# Substitutions in a nanobody against a DUF4440 domain-containing protein

The target was a DUF4440 domain-containing protein from Rhodobacterales.

Target sequence: MTTEDTLWATEELFWTQGADSARAMTAKGAVFVFPYPVGILQGDRIWREDLVAQRWRSVEFSERCDSRERNIAVLAYRASALREGEPGYEAYCTSSYLNDDGTWLRIMHQQTPLTGSHPS

Starting nanobody, numbered sequentially rather than by an antibody scheme: QVQLVESGGGLVQAGGSLRLSCAASGSINIILIMGWYRQAPGKQREVVATSTYLGRTKYADSVKGRFTISRDNDKNTVDLQMNNLKPEDTADYYCRAEILLPGKPLKAYWGQGTQVTVSS

Backbone model:
Amino acid sequence: MTTEDTLWATEELFWTQGADSARAMTAKGAVFVFPYPVGILQGDRIWREDLVAQRWRSVEFSERCDSRERNIAVLAYRASALREGEPGYEAYCTSSYLNDDGTWLRIMHQQTPLTGSHPS
Amino acid sequence: QVQLVESGGGLVQAGGSLRLSCAASGSINIILIMGWYRQAPGKQREVVATSTYLGRTKYADSVKGRFTISRDNDKNTVDLQMNNLKPEDTADYYCRAEILLPGKPLKAYWGQGTQVTVSS
């Protein structure tokens, strides 16, 4: 009950808040998979200034699914995101979280854009 | 050090109104979820209403339409406006917040509680 609410709220902040908050709730060795040409990033490379300079102004999640097995939780969703000066972005996304001694940290995130959608 | 301080409880006749307030103090980076729980004598503690940082709210079915949660992210407060109170609403009401402190993992904190008594 409250774990899922916490993780979904964490995922919304991941899209809309600055890198410091997102990084604090992400494991140091996490792996992110972004659409071409950004590709696969791990660890500190996720937080490069040129990648995190601007956060999304708003995000809406639909088609939500969550799955939990012991200390692993997976969120899957369709994101609809907006930010100033850019067309809307639509993607199917996943994030995986690991519970380590009562603390949930994102260990993986992946975005699969819908046809014609691009993060700028 | 984080503290949650509730106020606004008391005795009220059925059909009346009360407003509960909770203030979070300390060096807080962000409060993810903030809300109200209640526990009647002999019953399990239950969620009443919650609000995420982005303003998404949830209510227990038993209070929908009568209670309104509101949150001020600048003051780190959450209020519960309780209208059309019923004897069944009699309980200890607890503030709960999931808080990210600088340099620390996300954790849940509880207030000491405030008593609400609704007389016939």

All structures and outcomes came from computation, and none was measured by experiment.

## I30->A and E98->H

Against the starting design, the candidate with I30->A and E98->H won on predicted affinity and became the baseline. In CDR1, alanine gave up most of the packing against target L13 and Q17. In CDR3, histidine traded a hydrogen bond with target T6 for contact with target M1. New hydrogen bonds elsewhere may explain the gain: the binder's N29 backbone reached target S21, while its T52 and the backbone of its Y53 reached target E12.

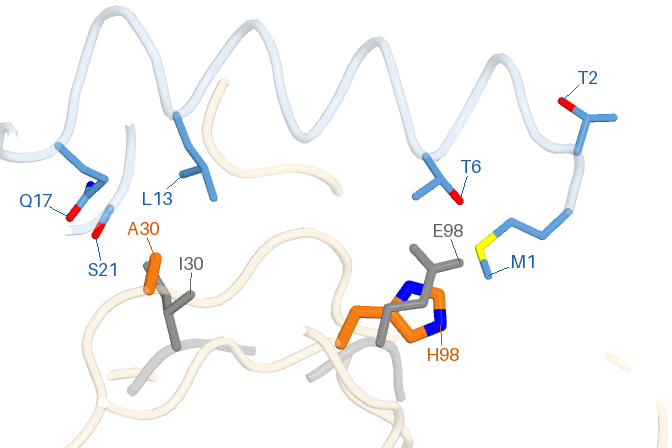
I30->A and E98->H, with old side chains gray, new ones orange, and target residues including M1, T6, L13 and Q17 blue. Throughout, dashed lines are the polar contacts of just the one model drawn; the text goes by what most predictions agree on, which may be fewer bonds.

## T52->H and L106->V

T52->H with L106->V yielded a binder predicted to grip the target far less firmly than the baseline. No reliable complex emerged. In CDR2, T52 had hydrogen-bonded to target E12, whereas L106 in CDR3 had only grazed target M25. The threonine therefore seemed the costlier loss, although neither substitution was tested alone.

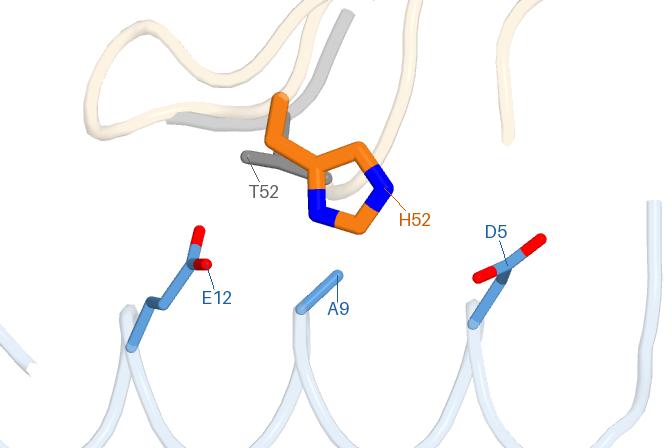
T52->H beside target D5, A9 and E12.

## I33->L, Y53->I and L106->M

After I33->L, Y53->I and L106->M, the nanobody was expected to bind far more loosely. Isoleucine at CDR2 position 53 kept the backbone hydrogen bond to target E12, but lost the tyrosine's packing across target L13, T16 and Q17 and its hydrogen bond to Q17. This was plausibly the main cost, since binder L33 merely exchanged target D5 for T6, and binder M106 stayed peripheral.

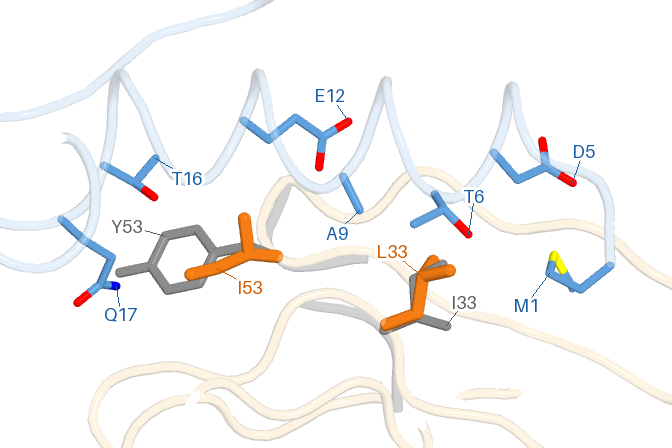
Y53->I and I33->L with target D5, T6, A9, E12, T16 and Q17.

## Y53->F, K58->Q and L106->Y

For Y53->F, K58->Q and L106->Y, the computed verdict was an impaired binder. Phenylalanine preserved the ring's packing but lacked the hydroxyl to bond with target Q17. Glutamine reduced a CDR2 salt bridge with target D5 to a hydrogen bond, and the binder's N29 backbone released target S21. These polar losses apparently outweighed new packing between binder Y106 and target M25.

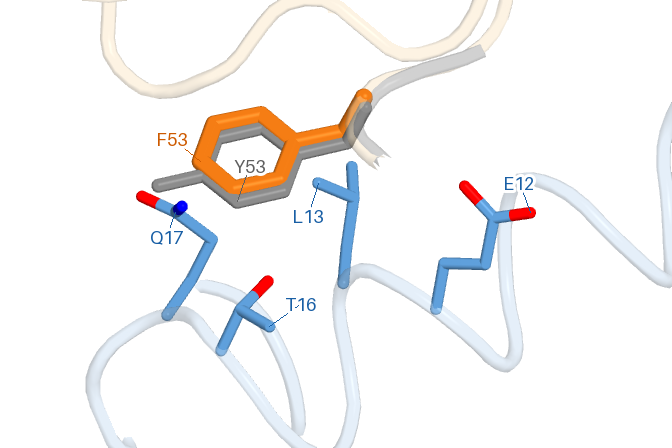
Y53->F beside target E12, L13, T16 and Q17.

## L32->V

Against the baseline, the L32->V candidate roughly tied on predicted affinity and was not kept. The shorter CDR1 side chain still lay against target A9 and L13 but no longer reached T10, and binder H98 lost contact with target M1. Nonpolar contact with target T10 thus seemed to be worth little.

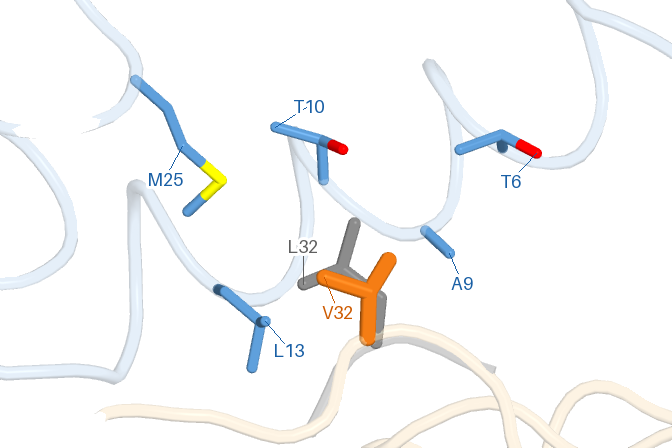
L32->V near target A9, T10 and L13.

## L54->S and K58->S

L54->S with K58->S yielded a binder whose modelled grip was far weaker than the baseline's. It could not be placed on the target with confidence. Serine is too short to reproduce the leucine's packing against target E12 and V59, and lacks the lysine's charge for pairing with target D5. Either CDR2 loss could have been responsible.

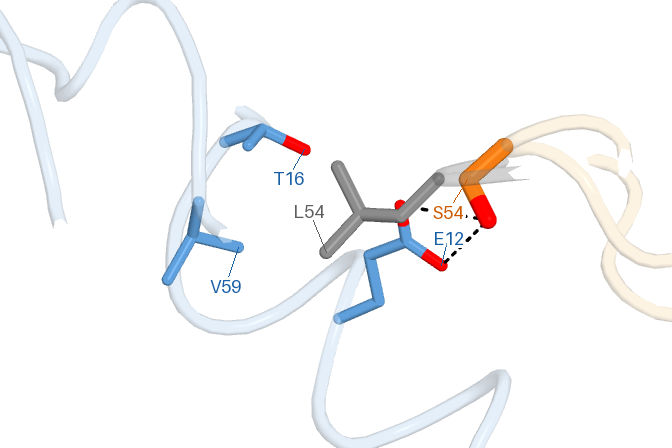
L54->S with target E12, T16 and V59.

## L100->V

After L100->V, the nanobody was predicted to bind far more loosely. No dependable binding geometry was found. The CDR3 leucine had rested on target S21 and M25, and valine, which is shorter and branches nearer the backbone, probably could not reach this helical surface.

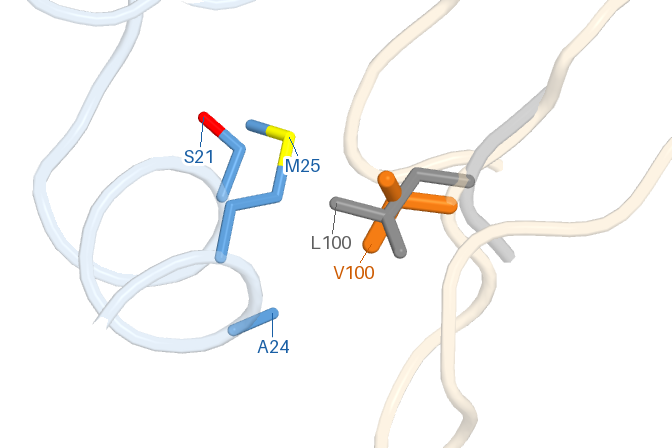
L100->V facing target S21, A24 and M25.

## T52->E

For T52->E, the predicted verdict was a severely impaired binder. The bound arrangement was uncertain, but the chemistry suggested a cause: a hydroxyl that had hydrogen-bonded to target E12 gave way to a longer, negatively charged side chain likely to repel it.

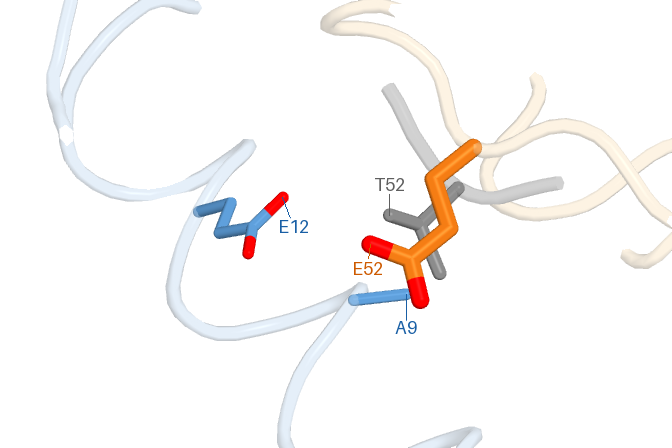
T52->E next to target A9 and E12.

## L32->N

Against the baseline, the L32->N candidate won on predicted affinity by a wide margin and was carried forward. Asparagine, close to leucine in size, retained the packing against target A9 and L13 and added a hydrogen bond to target T10. Since valine had changed little, the gain probably came from giving that threonine a polar partner. Elsewhere, binder T52 and L54 gained packing against target E12 and T16, respectively, while binder L100 lost its hold on target M25.

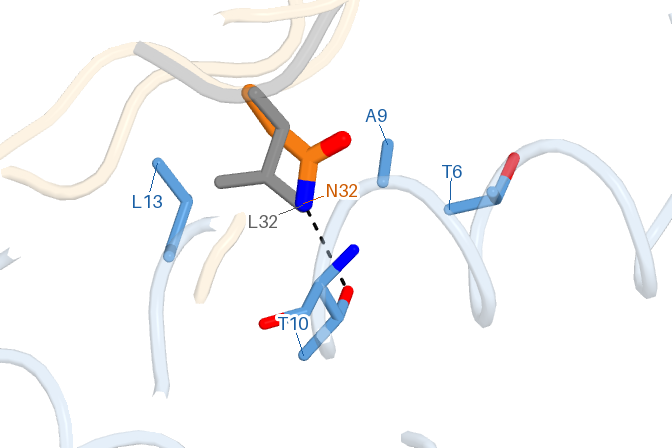
L32->N among target T6, A9, T10 and L13.

## L100->F

L100->F yielded a binder expected to grip about as firmly as the new baseline, which stayed in place. The ring contacted target L13 and M25 instead of S21 and A24, apparently an even exchange. Binder A30 also gained contact with target L13, and binder N32 bonded to the target's T6 backbone, without clear benefit.

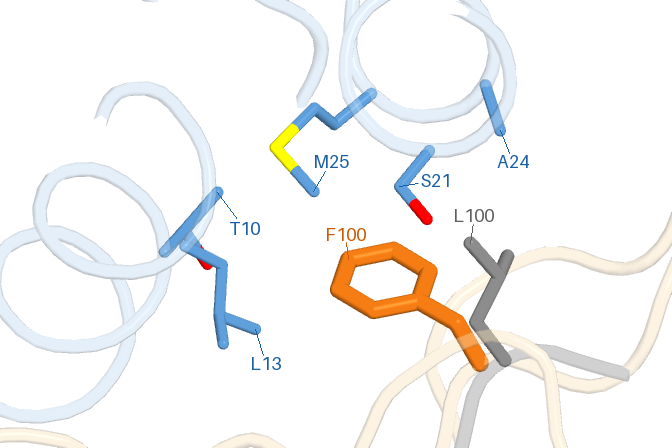
L100->F with target L13, S21, A24 and M25.

## N29->S, H98->E and L100->F

After N29->S, H98->E and L100->F, the nanobody was predicted to bind more tightly, and all three entered the baseline. In CDR1, serine hydrogen-bonded to target D20, where asparagine had only brushed target Q17 and S21. The restored glutamate recovered its hydrogen bond to target T6, and phenylalanine now spanned target L13, S21, A24 and M25. Binder N32 also bonded to the target backbone at T6 and T10. Because L100->F alone had tied, the gain seemed to require at least one of its companions.

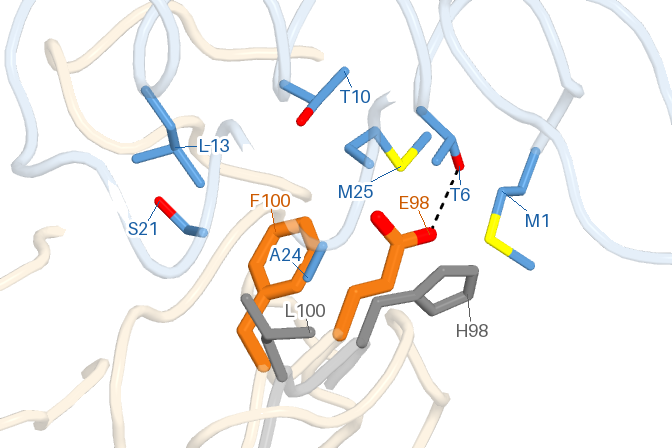
L100->F and H98->E with target M1, T6, L13, S21, A24 and M25.

## L54->R, R56->D and F100->N

For L54->R, R56->D and F100->N, the computed verdict was a greatly impaired binder. No credible complex was obtained, leaving several possible causes. Arginine put a charge where leucine had packed against target E12, T16 and V59. Aspartate replaced a CDR2 salt bridge to target E12 with likely repulsion, and asparagine removed the ring covering target L13 and M25.

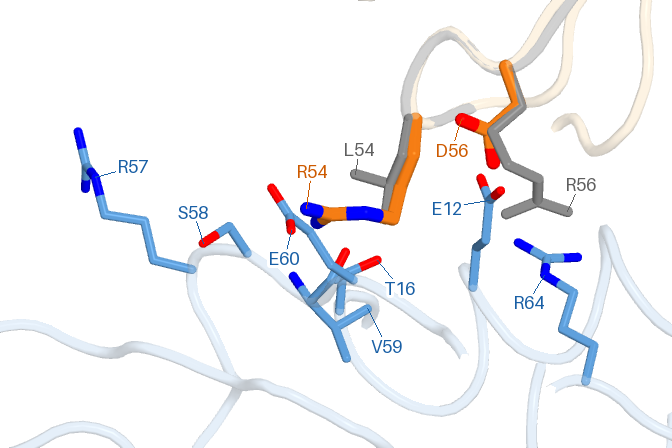
L54->R and R56->D laid onto the earlier design's pose, near target E12, T16, V59 and R64.

## T52->M and R56->L

Against the baseline, the candidate with T52->M and R56->L lost on predicted affinity. Methionine packed broadly against target D5, W8, A9 and E12 but gave up the hydrogen bond to E12. Leucine removed a positive charge near target R64, but also the salt bridge to target E12. Extra packing and reduced repulsion apparently could not repay the loss of both polar partners of that glutamate.

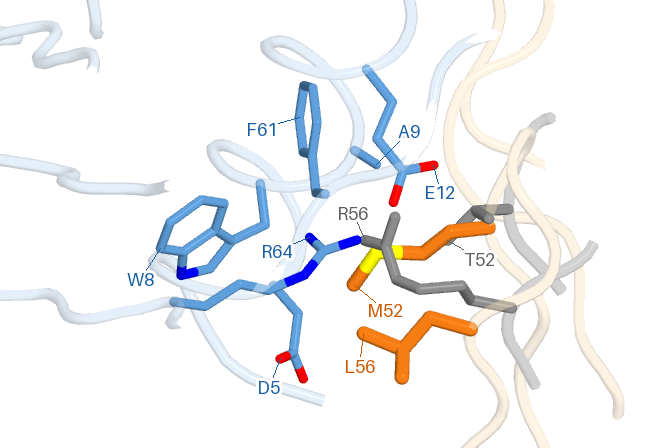
T52->M and R56->L with target D5, W8, A9, E12 and R64.

## Y53->W and F100->Y

Y53->W with F100->Y yielded a binder predicted to grip far less firmly than the baseline. Tryptophan still lay against target L13 and Q17, but the hydrogen bonds from this position to target E12 and Q17 disappeared. The new tyrosine lost contact with target S21, and binder S29 released target D20. One or both larger side chains may have displaced the loops.

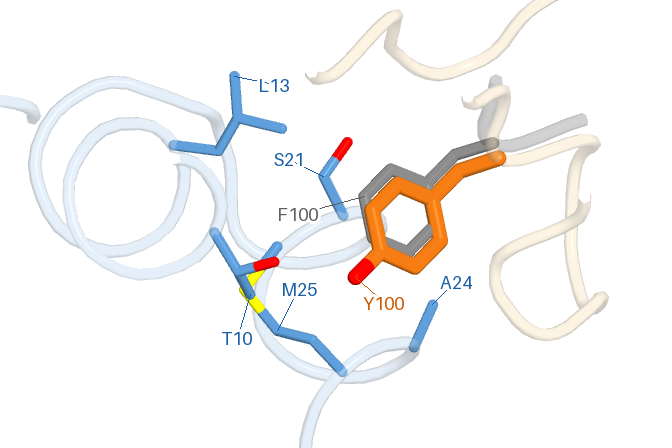
F100->Y beside target L13, S21, A24 and M25.

## N32->F, I33->Q and F100->M

After N32->F, I33->Q and F100->M, the nanobody was expected to bind much more loosely. Its position on the target could not be established. Phenylalanine could not supply the asparagine's hydrogen bonds to the target backbone, a plausible cause. However, glutamine also made the contact with target A9 polar, and methionine replaced a broad ring with a flexible chain.

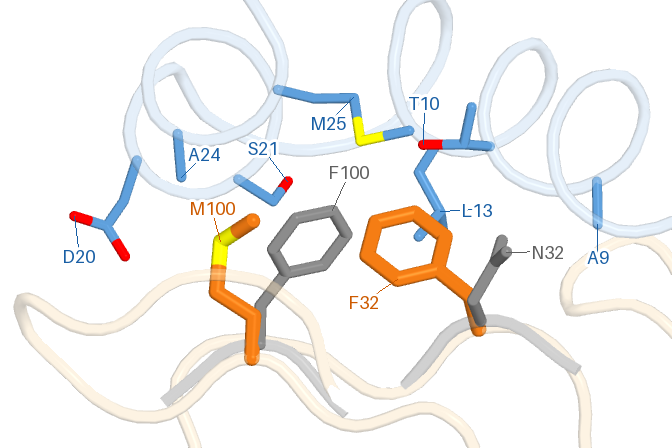
N32->F and F100->M laid onto the earlier design's pose, near target A9, T10, L13 and M25.

## I33->L

For I33->L, the predicted verdict was a roughly equivalent binder, and the baseline kept isoleucine. Leucine preserved the CDR1 packing against target D5 and A9 and added target M1. This tolerance suggested that I33->L had not driven the earlier loss alongside Y53->I and L106->M, although the baseline had since changed.

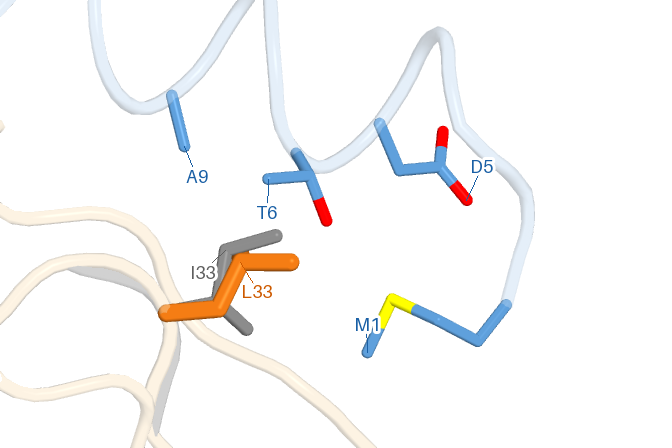
I33->L near target M1, D5, T6 and A9.

## R56->K and K104->W

Against the baseline, the candidate with R56->K and K104->W lost heavily on predicted affinity. No trustworthy bound structure resulted. Lysine kept the charge but may have lacked arginine's reach and geometry for pairing with target E12. In CDR3, K104 had only skimmed target A24, yet a bulky tryptophan could have disturbed the loop. The contacts did not settle which mattered.

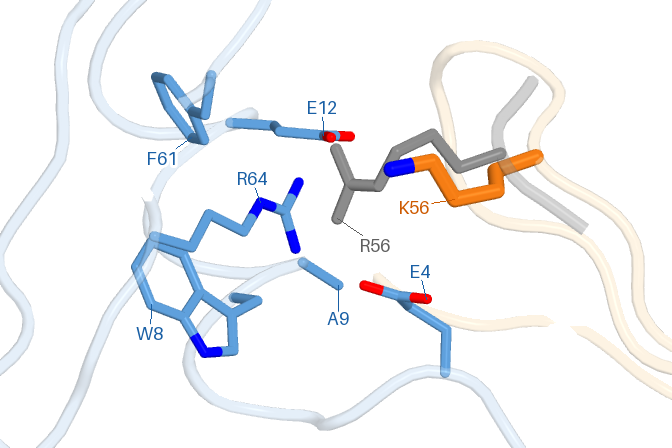
R56->K with target W8, E12, F61 and R64.

## The final design and what the target favored

The best design carried N29->S, I30->A, L32->N and L100->F, with position 98 returned to glutamate. It was predicted to bind far better than the starting nanobody.

Final sequence: QVQLVESGGGLVQAGGSLRLSCAASGSISAINIMGWYRQAPGKQREVVATSTYLGRTKYADSVKGRFTISRDNDKNTVDLQMNNLKPEDTADYYCRAEIFLPGKPLKAYWGQGTQVTVSS

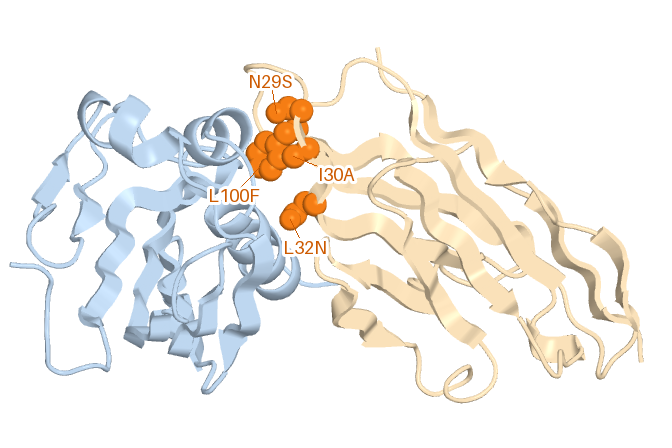
The whole final complex, with the target pale blue, the binder pale orange, and side chains that differ from the start as orange spheres.

The predictions favored a binder that combined packing on the target's helices with well-placed polar groups. The clearest gain came from asparagine at binder position 32, which lay against target A9 and L13 while bonding to the target backbone at T6 and T10. Position 33 accepted isoleucine or leucine, and position 100 accepted leucine or phenylalanine over the target patch around S21, A24 and M25. Binder S29 and E98, bonding to target D20 and T6, were favored as part of a group.

In CDR2, the predictions favored keeping T52, Y53, L54 and R56 gathered around target E12, with the tyrosine also bonding to target Q17 and binder K58 pairing with target D5. Most of this evidence came from combined substitutions.

The clearest things to avoid were glutamate at binder position 52 and valine at 100. The predictions also disfavored combinations that removed the CDR2 salt bridges or hydrogen bonds, or that enlarged the aromatic side chains at binder positions 53 and 100 together.